# A minibinder against a HepT family RNase toxin

The target is the type VII toxin-antitoxin system HepT family RNase toxin from Tessaracoccus.

Target sequence: MVPKQFSDVVVLERLRLIERQLRTLADIEANPDRGVIEQLAVERILTQLVDLAVGINLHIVGSLGNVAPTDAAESFREAAAQGLIPRAVAEALIPSVGMRNVLIHEYVRVDEQRVNKAVPLALEQFERYVQSVARWLAAHAG

Starting binder: EDEEDEEQFEIFARVQLGDAEDLDEEERERLLRRLRRRFRRRKRRFKREGKSFLDILADAIREKRRRR

Here is the predicted structure of the unmutated complex.
Amino acid sequence: MVPKQFSDVVVLERLRLIERQLRTLADIEANPDRGVIEQLAVERILTQLVDLAVGINLHIVGSLGNVAPTDAAESFREAAAQGLIPRAVAEALIPSVGMRNVLIHEYVRVDEQRVNKAVPLALEQFERYVQSVARWLAAHAG
Amino acid sequence: EDEEDEEQFEIFARVQLGDAEDLDEEERERLLRRLRRRFRRRKRRFKREGKSFLDILADAIREKRRRR
Repeated sequence: MVPKQFSDVVVLERLRLIERQLRTLADIEANPDRGVIEQLAVERILTQLVDLAVGINLHIVGSLGNVAPTDAAESFREAAAQGLIPRAVAEALIPSVGMRNVLIHEYVRVDEQRVNKAVPLALEQFERYVQSVARWLAAHAG
Repeated sequence: EDEEDEEQFEIFARVQLGDAEDLDEEERERLLRRLRRRFRRRKRRFKREGKSFLDILADAIREKRRRR
């Protein structure tokens, strides 16, 4: 048996962090009385979700001996090509990379309504991401 | 919902069975029924404890590693 080159513990911990962030995001969305602190938390959570998923993508794709993706969007494309996630999930999450990049660069103002419209998409698609990676782990761990 | 639970059970069962394909269909069905009861029991317990499916999966992987 060839030793695996990825850590299922590391991947599971990152998935748990994604799941925790999704629960917080859902709680904020369920409460319509959102103040400045909650709005900043939403923006932070959206960037964290992308960063956690990219980290998982890079960790697993690199362990398979493939050429490392050159940027975050390519990490999702390569994850799909390697079967970590469905292509539909990768395509749905790639625009979140653009949102994350805008949110971390203070030279561009981001419309609150644009951020708020991203929340339901993030809740749905990052949940699919978690489940797909969990399925991949079940097939490859051990 | 029920579809989510079924997908989670399939993931759980994949870990518990591994890549074993040396069971006949009746043995596989008996084992899957046992695993489904175990999965439902763990899910109820973990729900009471505020834990998620990822915790069930982590435990299952740890158990598989101990069994070798």

None of these binders was made or tested, so every structure and outcome here is computed rather than measured.

## Along the target's C-terminal helix

Trial 1 makes R14→E + I61→M, and the prediction puts it about level with the starting design. On binder helix 1, R14 lies against the target's A138 and A139, while the shorter glutamate reaches only A139. On helix 3, M61 gives up isoleucine's contact with target A141 and meets D8 and L137 instead. The mutations may each be neutral or may offset one another. The starting design remains the running best.

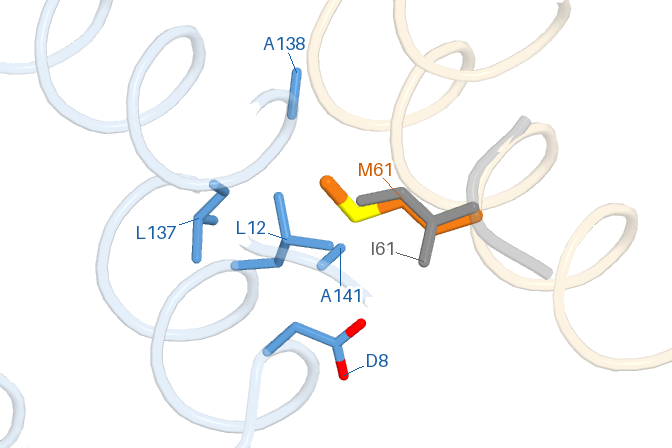
I61→M near target D8, L12, L137, A138 and A141, with the old side chain in gray, the new one in orange and target residues in blue. Throughout, dashed lines are the polar contacts of just the one model drawn; the description keeps to bonds found in a majority of the models.

Trial 2, L57→E, is predicted to bind far worse. L57 sits on binder helix 3 and rests against target A134, whereas the glutamate variant cannot be placed on the target with any confidence. Alanine offers only a methyl group, so a carboxylate here would probably lose water and find no partner in return. Leucine stays.

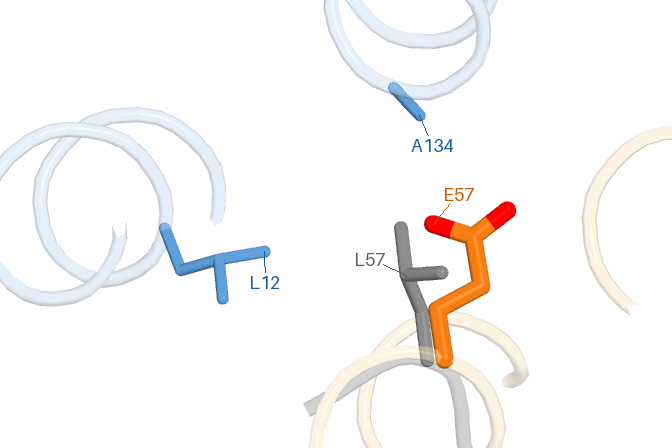
L57→E beside target L12 and A134, with the variant laid onto the earlier design's pose.

In trial 3, I11→R comes out far behind in the prediction. I11, on binder helix 1, fits against target A134 and R135, and with arginine in its place no reliable complex emerges. The likely trouble is a long, positively charged side chain replacing a compact hydrophobic one, right beside the target's own arginine. The mutation is dropped.

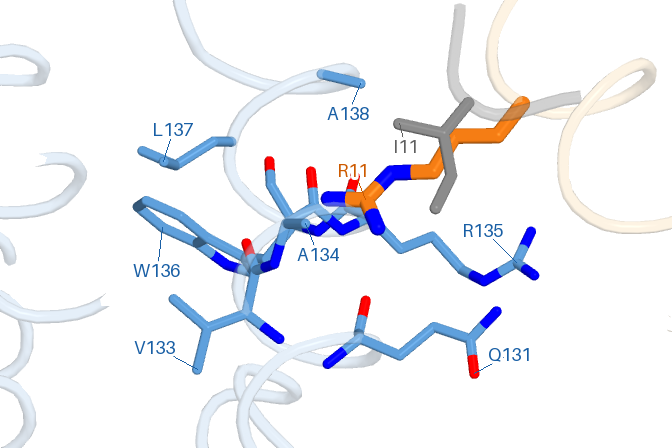
I11→R near target Q131, A134, R135 and A138, with the variant laid onto the earlier design's pose.

Trial 4 tries Q8→V + I11→V, which is also predicted to bind far worse and is discarded. Binder Q8 only grazes target Q131, while I11 covers A134 and R135; the variant's position on the target is uncertain. Valine keeps position 11 hydrophobic but is a carbon shorter, which could leave a gap. It also favors helices less than glutamine does, so position 8 may share the responsibility.

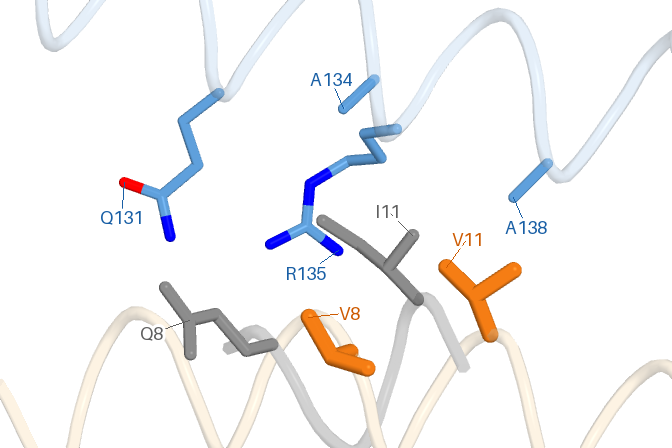
Q8→V + I11→V near target Q131, A134, R135 and A138, with the variant laid onto the earlier design's pose.

With R14→Q, trial 5 comes out ahead in the prediction. Glutamine lies against target A138 and A139 just as arginine did, so the contacts alone do not explain the gain. One reading is that these alanines suit a neutral side chain, having nothing to offer a charge of either sign. That would fit the lack of improvement when E14 was paired with M61. Q14 joins the running best.

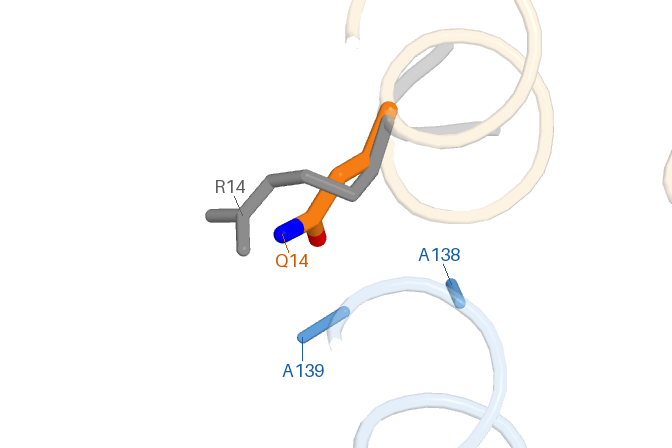
R14→Q next to target A138 and A139.

## Binder helix 3 and the target's N-terminal helix

Trial 6, D55→A + A58→Y, falls far behind the running best in the prediction. Binder D55 forms a salt bridge with target R16, and A58 just brushes L12 and R16. The variant has no dependable binding pose. Alanine cannot make the salt bridge, and tyrosine may be too large for the space where the helices approach, but the two effects cannot be separated. Neither mutation is kept.

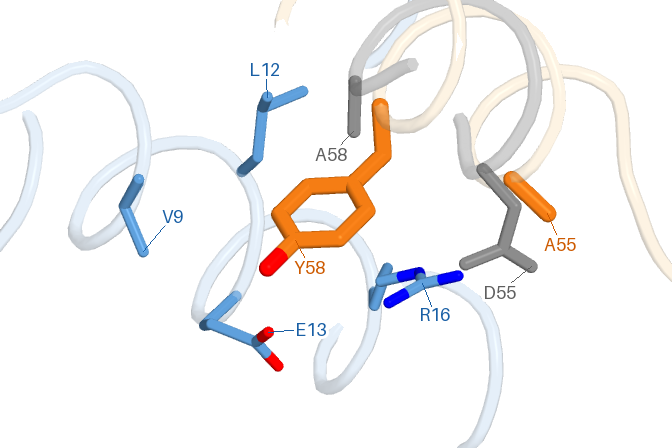
D55→A + A58→Y facing target V9, L12, E13 and R16.

Trial 7 combines L54→Q + R65→K and is predicted to bind far worse. Binder L54 nestles among target L15, R16, E19 and V130, bridging two target helices, while R65 makes a salt bridge with target D8. The modelled complex becomes unreliable after the change. Lysine preserves the charge at 65, so a polar amide in leucine's largely greasy site is the stronger suspect. The running best is unchanged.

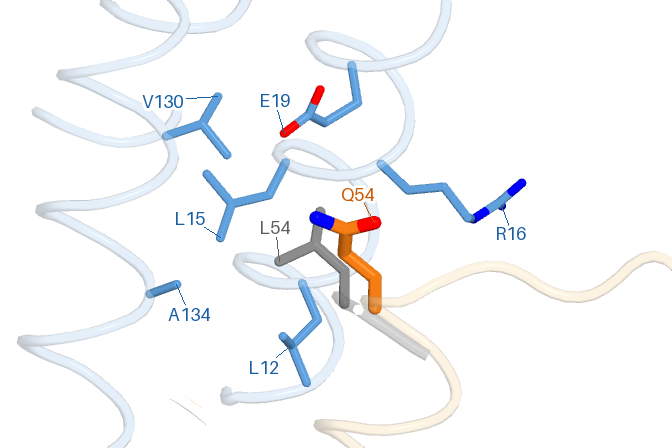
L54→Q among target L12, L15, R16, E19, V130 and A134.

The prediction for trial 8, L54→Q + I61→F, is again far behind, and the pair is dropped. With no trustworthy pose, neither L54's site nor I61's contact with target A141 can be followed into the variant. L54→Q has now done badly with two different partners. This suggests that position 54 needs a hydrophobic side chain, although the mutation has not been isolated.

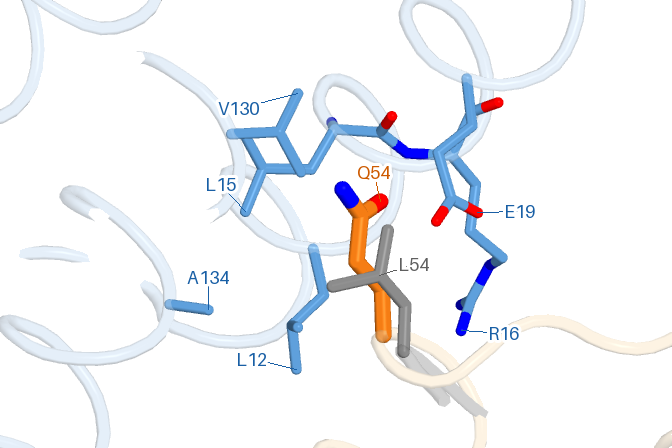
L54→Q near target L15, R16, E19 and V130, with the variant laid onto the earlier design's pose.

## The first turns of binder helix 1, and position 57

Trial 9, E4→R + Q8→N, is predicted to bind better. Binder E4 holds a negative charge close to target E127; arginine replaces that repulsion with a salt bridge and lies along both E127 and Q131. One helical turn on, N8 hydrogen bonds to target Q131, which Q8 hardly reached. Both changes make chemical sense, and their shares of the gain are unknown. Both enter the running best.

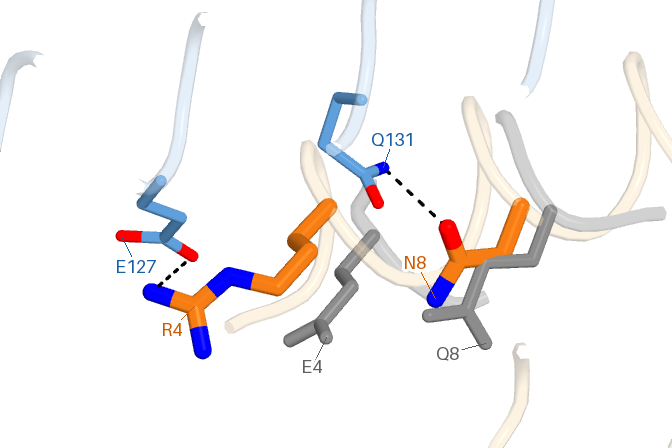
E4→R + Q8→N opposite target E127 and Q131.

In trial 10, E10→L + L57→E comes out far behind in the prediction. In the running best, binder E10 forms a salt bridge with target R135 and L57 rests on A134; the variant finds no convincing placement. Leucine cannot pair with arginine's charge, but L57→E was already very damaging alone, so this says little about position 10. Neither is carried forward.

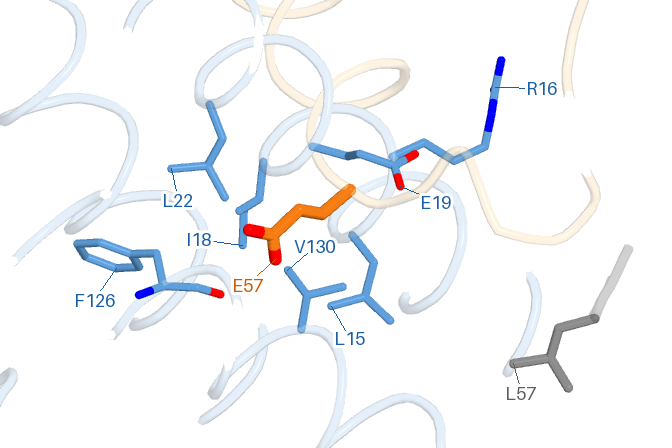
L57→E near target L15, R16, E19 and V130, with the variant laid onto the earlier design's pose.

Trial 11 makes R4→L + L57→Y, is predicted to bind far worse and is set aside. The complex is too uncertain to read new contacts from. Leucine forfeits R4's salt bridge with target E127, and tyrosine brings a large ring and a hydroxyl to L57's place against A134. Since earlier designs docked without R4, position 57 is the likelier cause. Together with the glutamate variants, this suggests a site that wants a nonpolar side chain of moderate size.

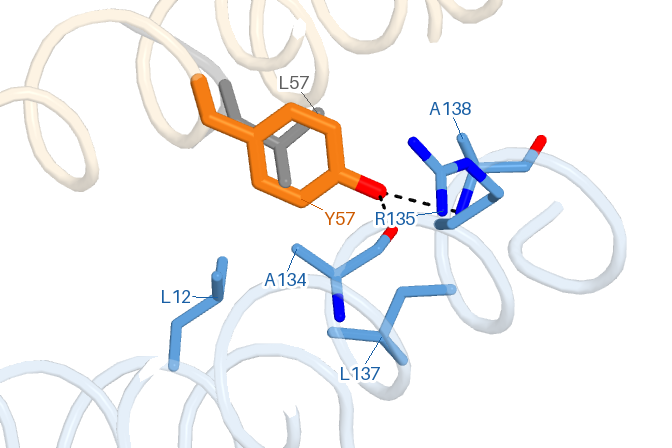
L57→Y near target L12, A134, R135, L137 and A138.

## The periphery

Trial 12, G18→A + L31→E, comes out ahead in the prediction. Neither binder position, 18 in a loop or 31 on helix 2, keeps steady contact with the target before or after. The new contacts appear elsewhere: binder K64 hydrogen bonds to the backbone of target A141 and lies against G142. Alanine could stiffen the loop and glutamate could suit a solvent-facing position, but the contacts do not show how either would affect K64. Both mutations pass into the running best.

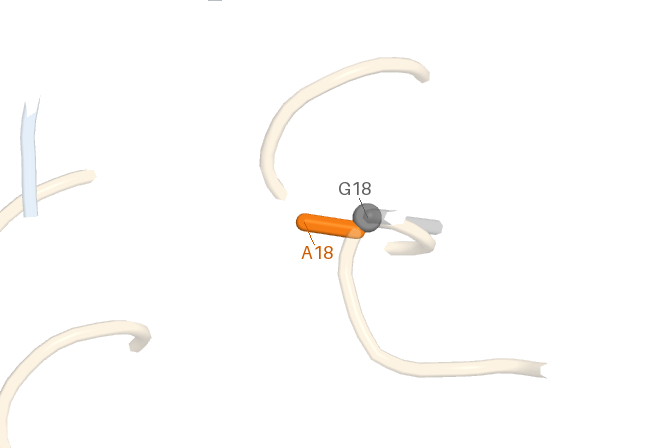
G18→A, with no target residue close enough to be drawn.

Trial 13 tries R4→Q + N8→Q and is predicted to bind worse. Binder Q4 still hydrogen bonds to target E127, but the salt bridge is gone. Q8 once more only skims target Q131, losing asparagine's hydrogen bond, and binder K64 no longer rests against G142. Position 4 no longer repels E127 as it did at the start, yet the design still loses ground, which supports keeping R4 and N8 together. They stay.

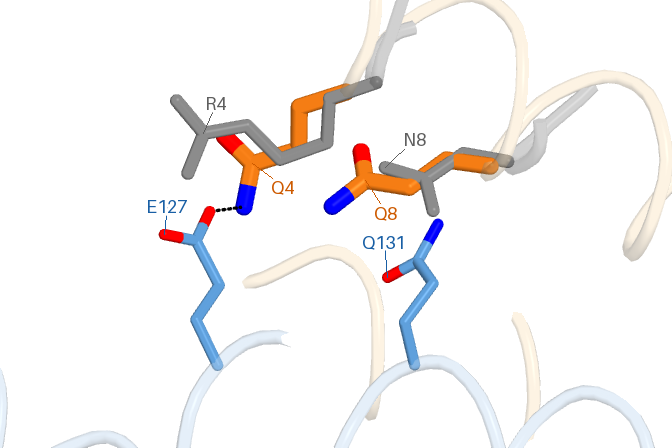
R4→Q + N8→Q opposite target E127 and Q131.

## The two ends of binder helix 3

With S52→T + I61→F, trial 14 comes out behind in the prediction. In the loop before binder helix 3, T52 keeps serine's hydrogen bond to target E19 and also presses against that residue. F61 extends from target A141 to D8, L12 and L137, and binder L57 gains contact with L12. These added contacts do not account for the loss, and they show that touching more of the target need not improve a design. The pair is dropped.

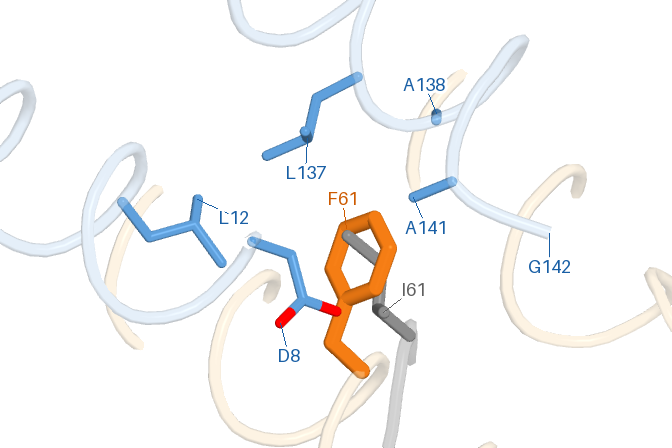
I61→F among target D8, L12, L137, A138, A141 and G142.

Trial 15, I61→F + K64→Q, is predicted to bind about as well as the running best. F61 again reaches target D8, L12, L137 and A141. Q64 retains the hydrogen bond to the A141 backbone but leaves G142. Elsewhere, binder E7 settles against target Q131 and R135, and L57 against L12. Phenylalanine can apparently be accommodated, which points further toward L54→Q as the problem in trial 8, but it brings no net gain here. The running best stands.

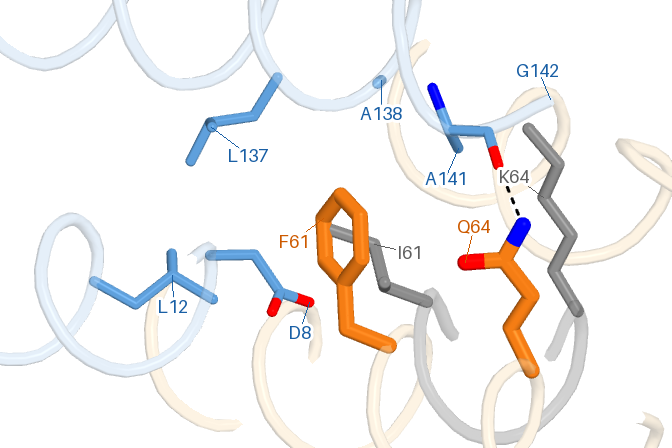
I61→F + K64→Q near target D8, L12, L137, A141 and G142.

For trial 16, R40→K + R68→Q, the prediction is essentially unchanged. Position 40, on binder helix 2, has no lasting target contact with either side chain. At the binder's C-terminus, R68 hydrogen bonds to the backbone of target G142, whereas glutamine makes only glancing contact. A bond between two chain ends, both probably mobile, may be worth little. Neither mutation is adopted.

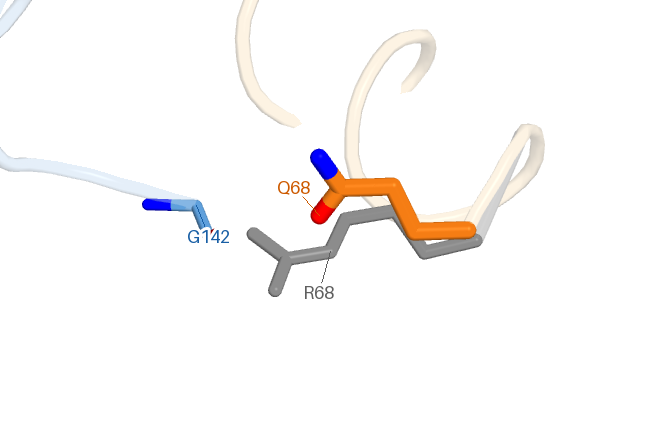
R68→Q beside target G142.

Trial 17 makes S52→T alone and finishes level in the prediction. Threonine's hydroxyl hydrogen bonds to target E19 as serine's does, so the extra methyl group seems to matter little. The loss in trial 14 therefore probably comes from F61 or from the combination. Serine stays.

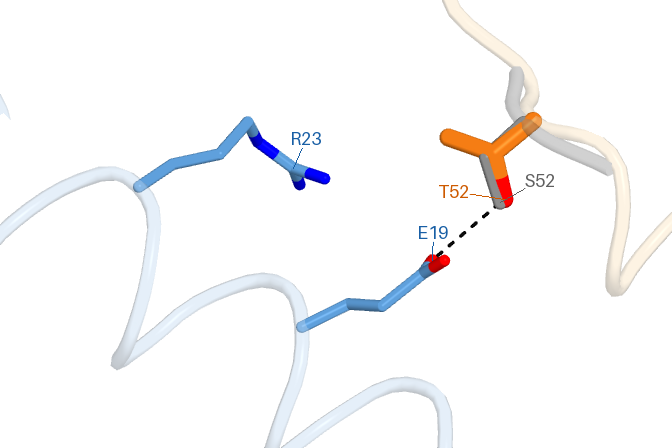
S52→T near target E19 and R23.

## The resulting complex

The best design overall is the one from trial 12, carrying E4→R + Q8→N + R14→Q + G18→A + L31→E. It is predicted to bind far better than the starting design, and its modelled interface is confident.

Final binder: EDERDEENFEIFAQVQLADAEDLDEEERERELRRLRRRFRRRKRRFKREGKSFLDILADAIREKRRRR

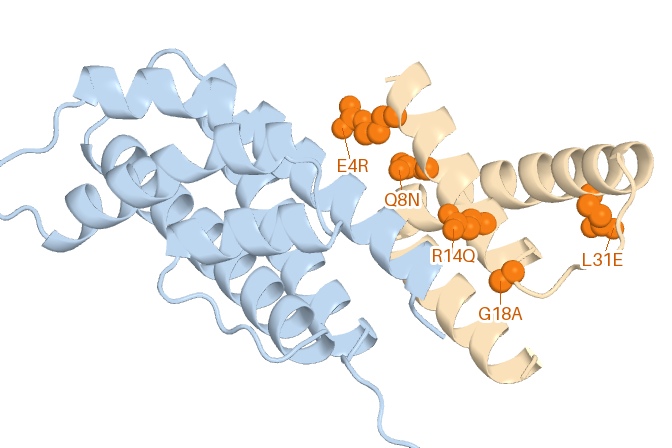
The whole final complex, with the target in pale blue, the binder in pale orange and the side chains that differ from the start as orange spheres.

## What this target wants

The predictions favor an aliphatic center: binder I11 against target A134 and R135, L57 against A134, and L54 among L15, R16, E19 and V130. Every variant that altered one of these came out far behind. The evidence is direct for arginine at 11 and glutamate at 57. Valine at 11, tyrosine at 57 and glutamine at 54 also look worth avoiding, though each came with a second mutation.

Around that center, the predictions favor matched polar partners. Binder R4 with N8 serves target E127 and Q131 better than either alternative pair tried, and neutral Q14 suits A138 and A139. In the model, binder E7 and E10 pair with target R135, D55 with R16, and R65 with D8, although none of these salt bridges was probed alone. Keeping D55 with a small residue at 58 is the cautious choice, and either serine or threonine at 52 satisfies target E19.

The far end of helix 3 appears more forgiving. Variants with methionine or phenylalanine at 61 spread over more target surface without coming out ahead, and those with glutamine at 64 or 68 stay level. Away from the interface, the predictions favor A18 together with E31, so the binder's own fold deserves attention as well.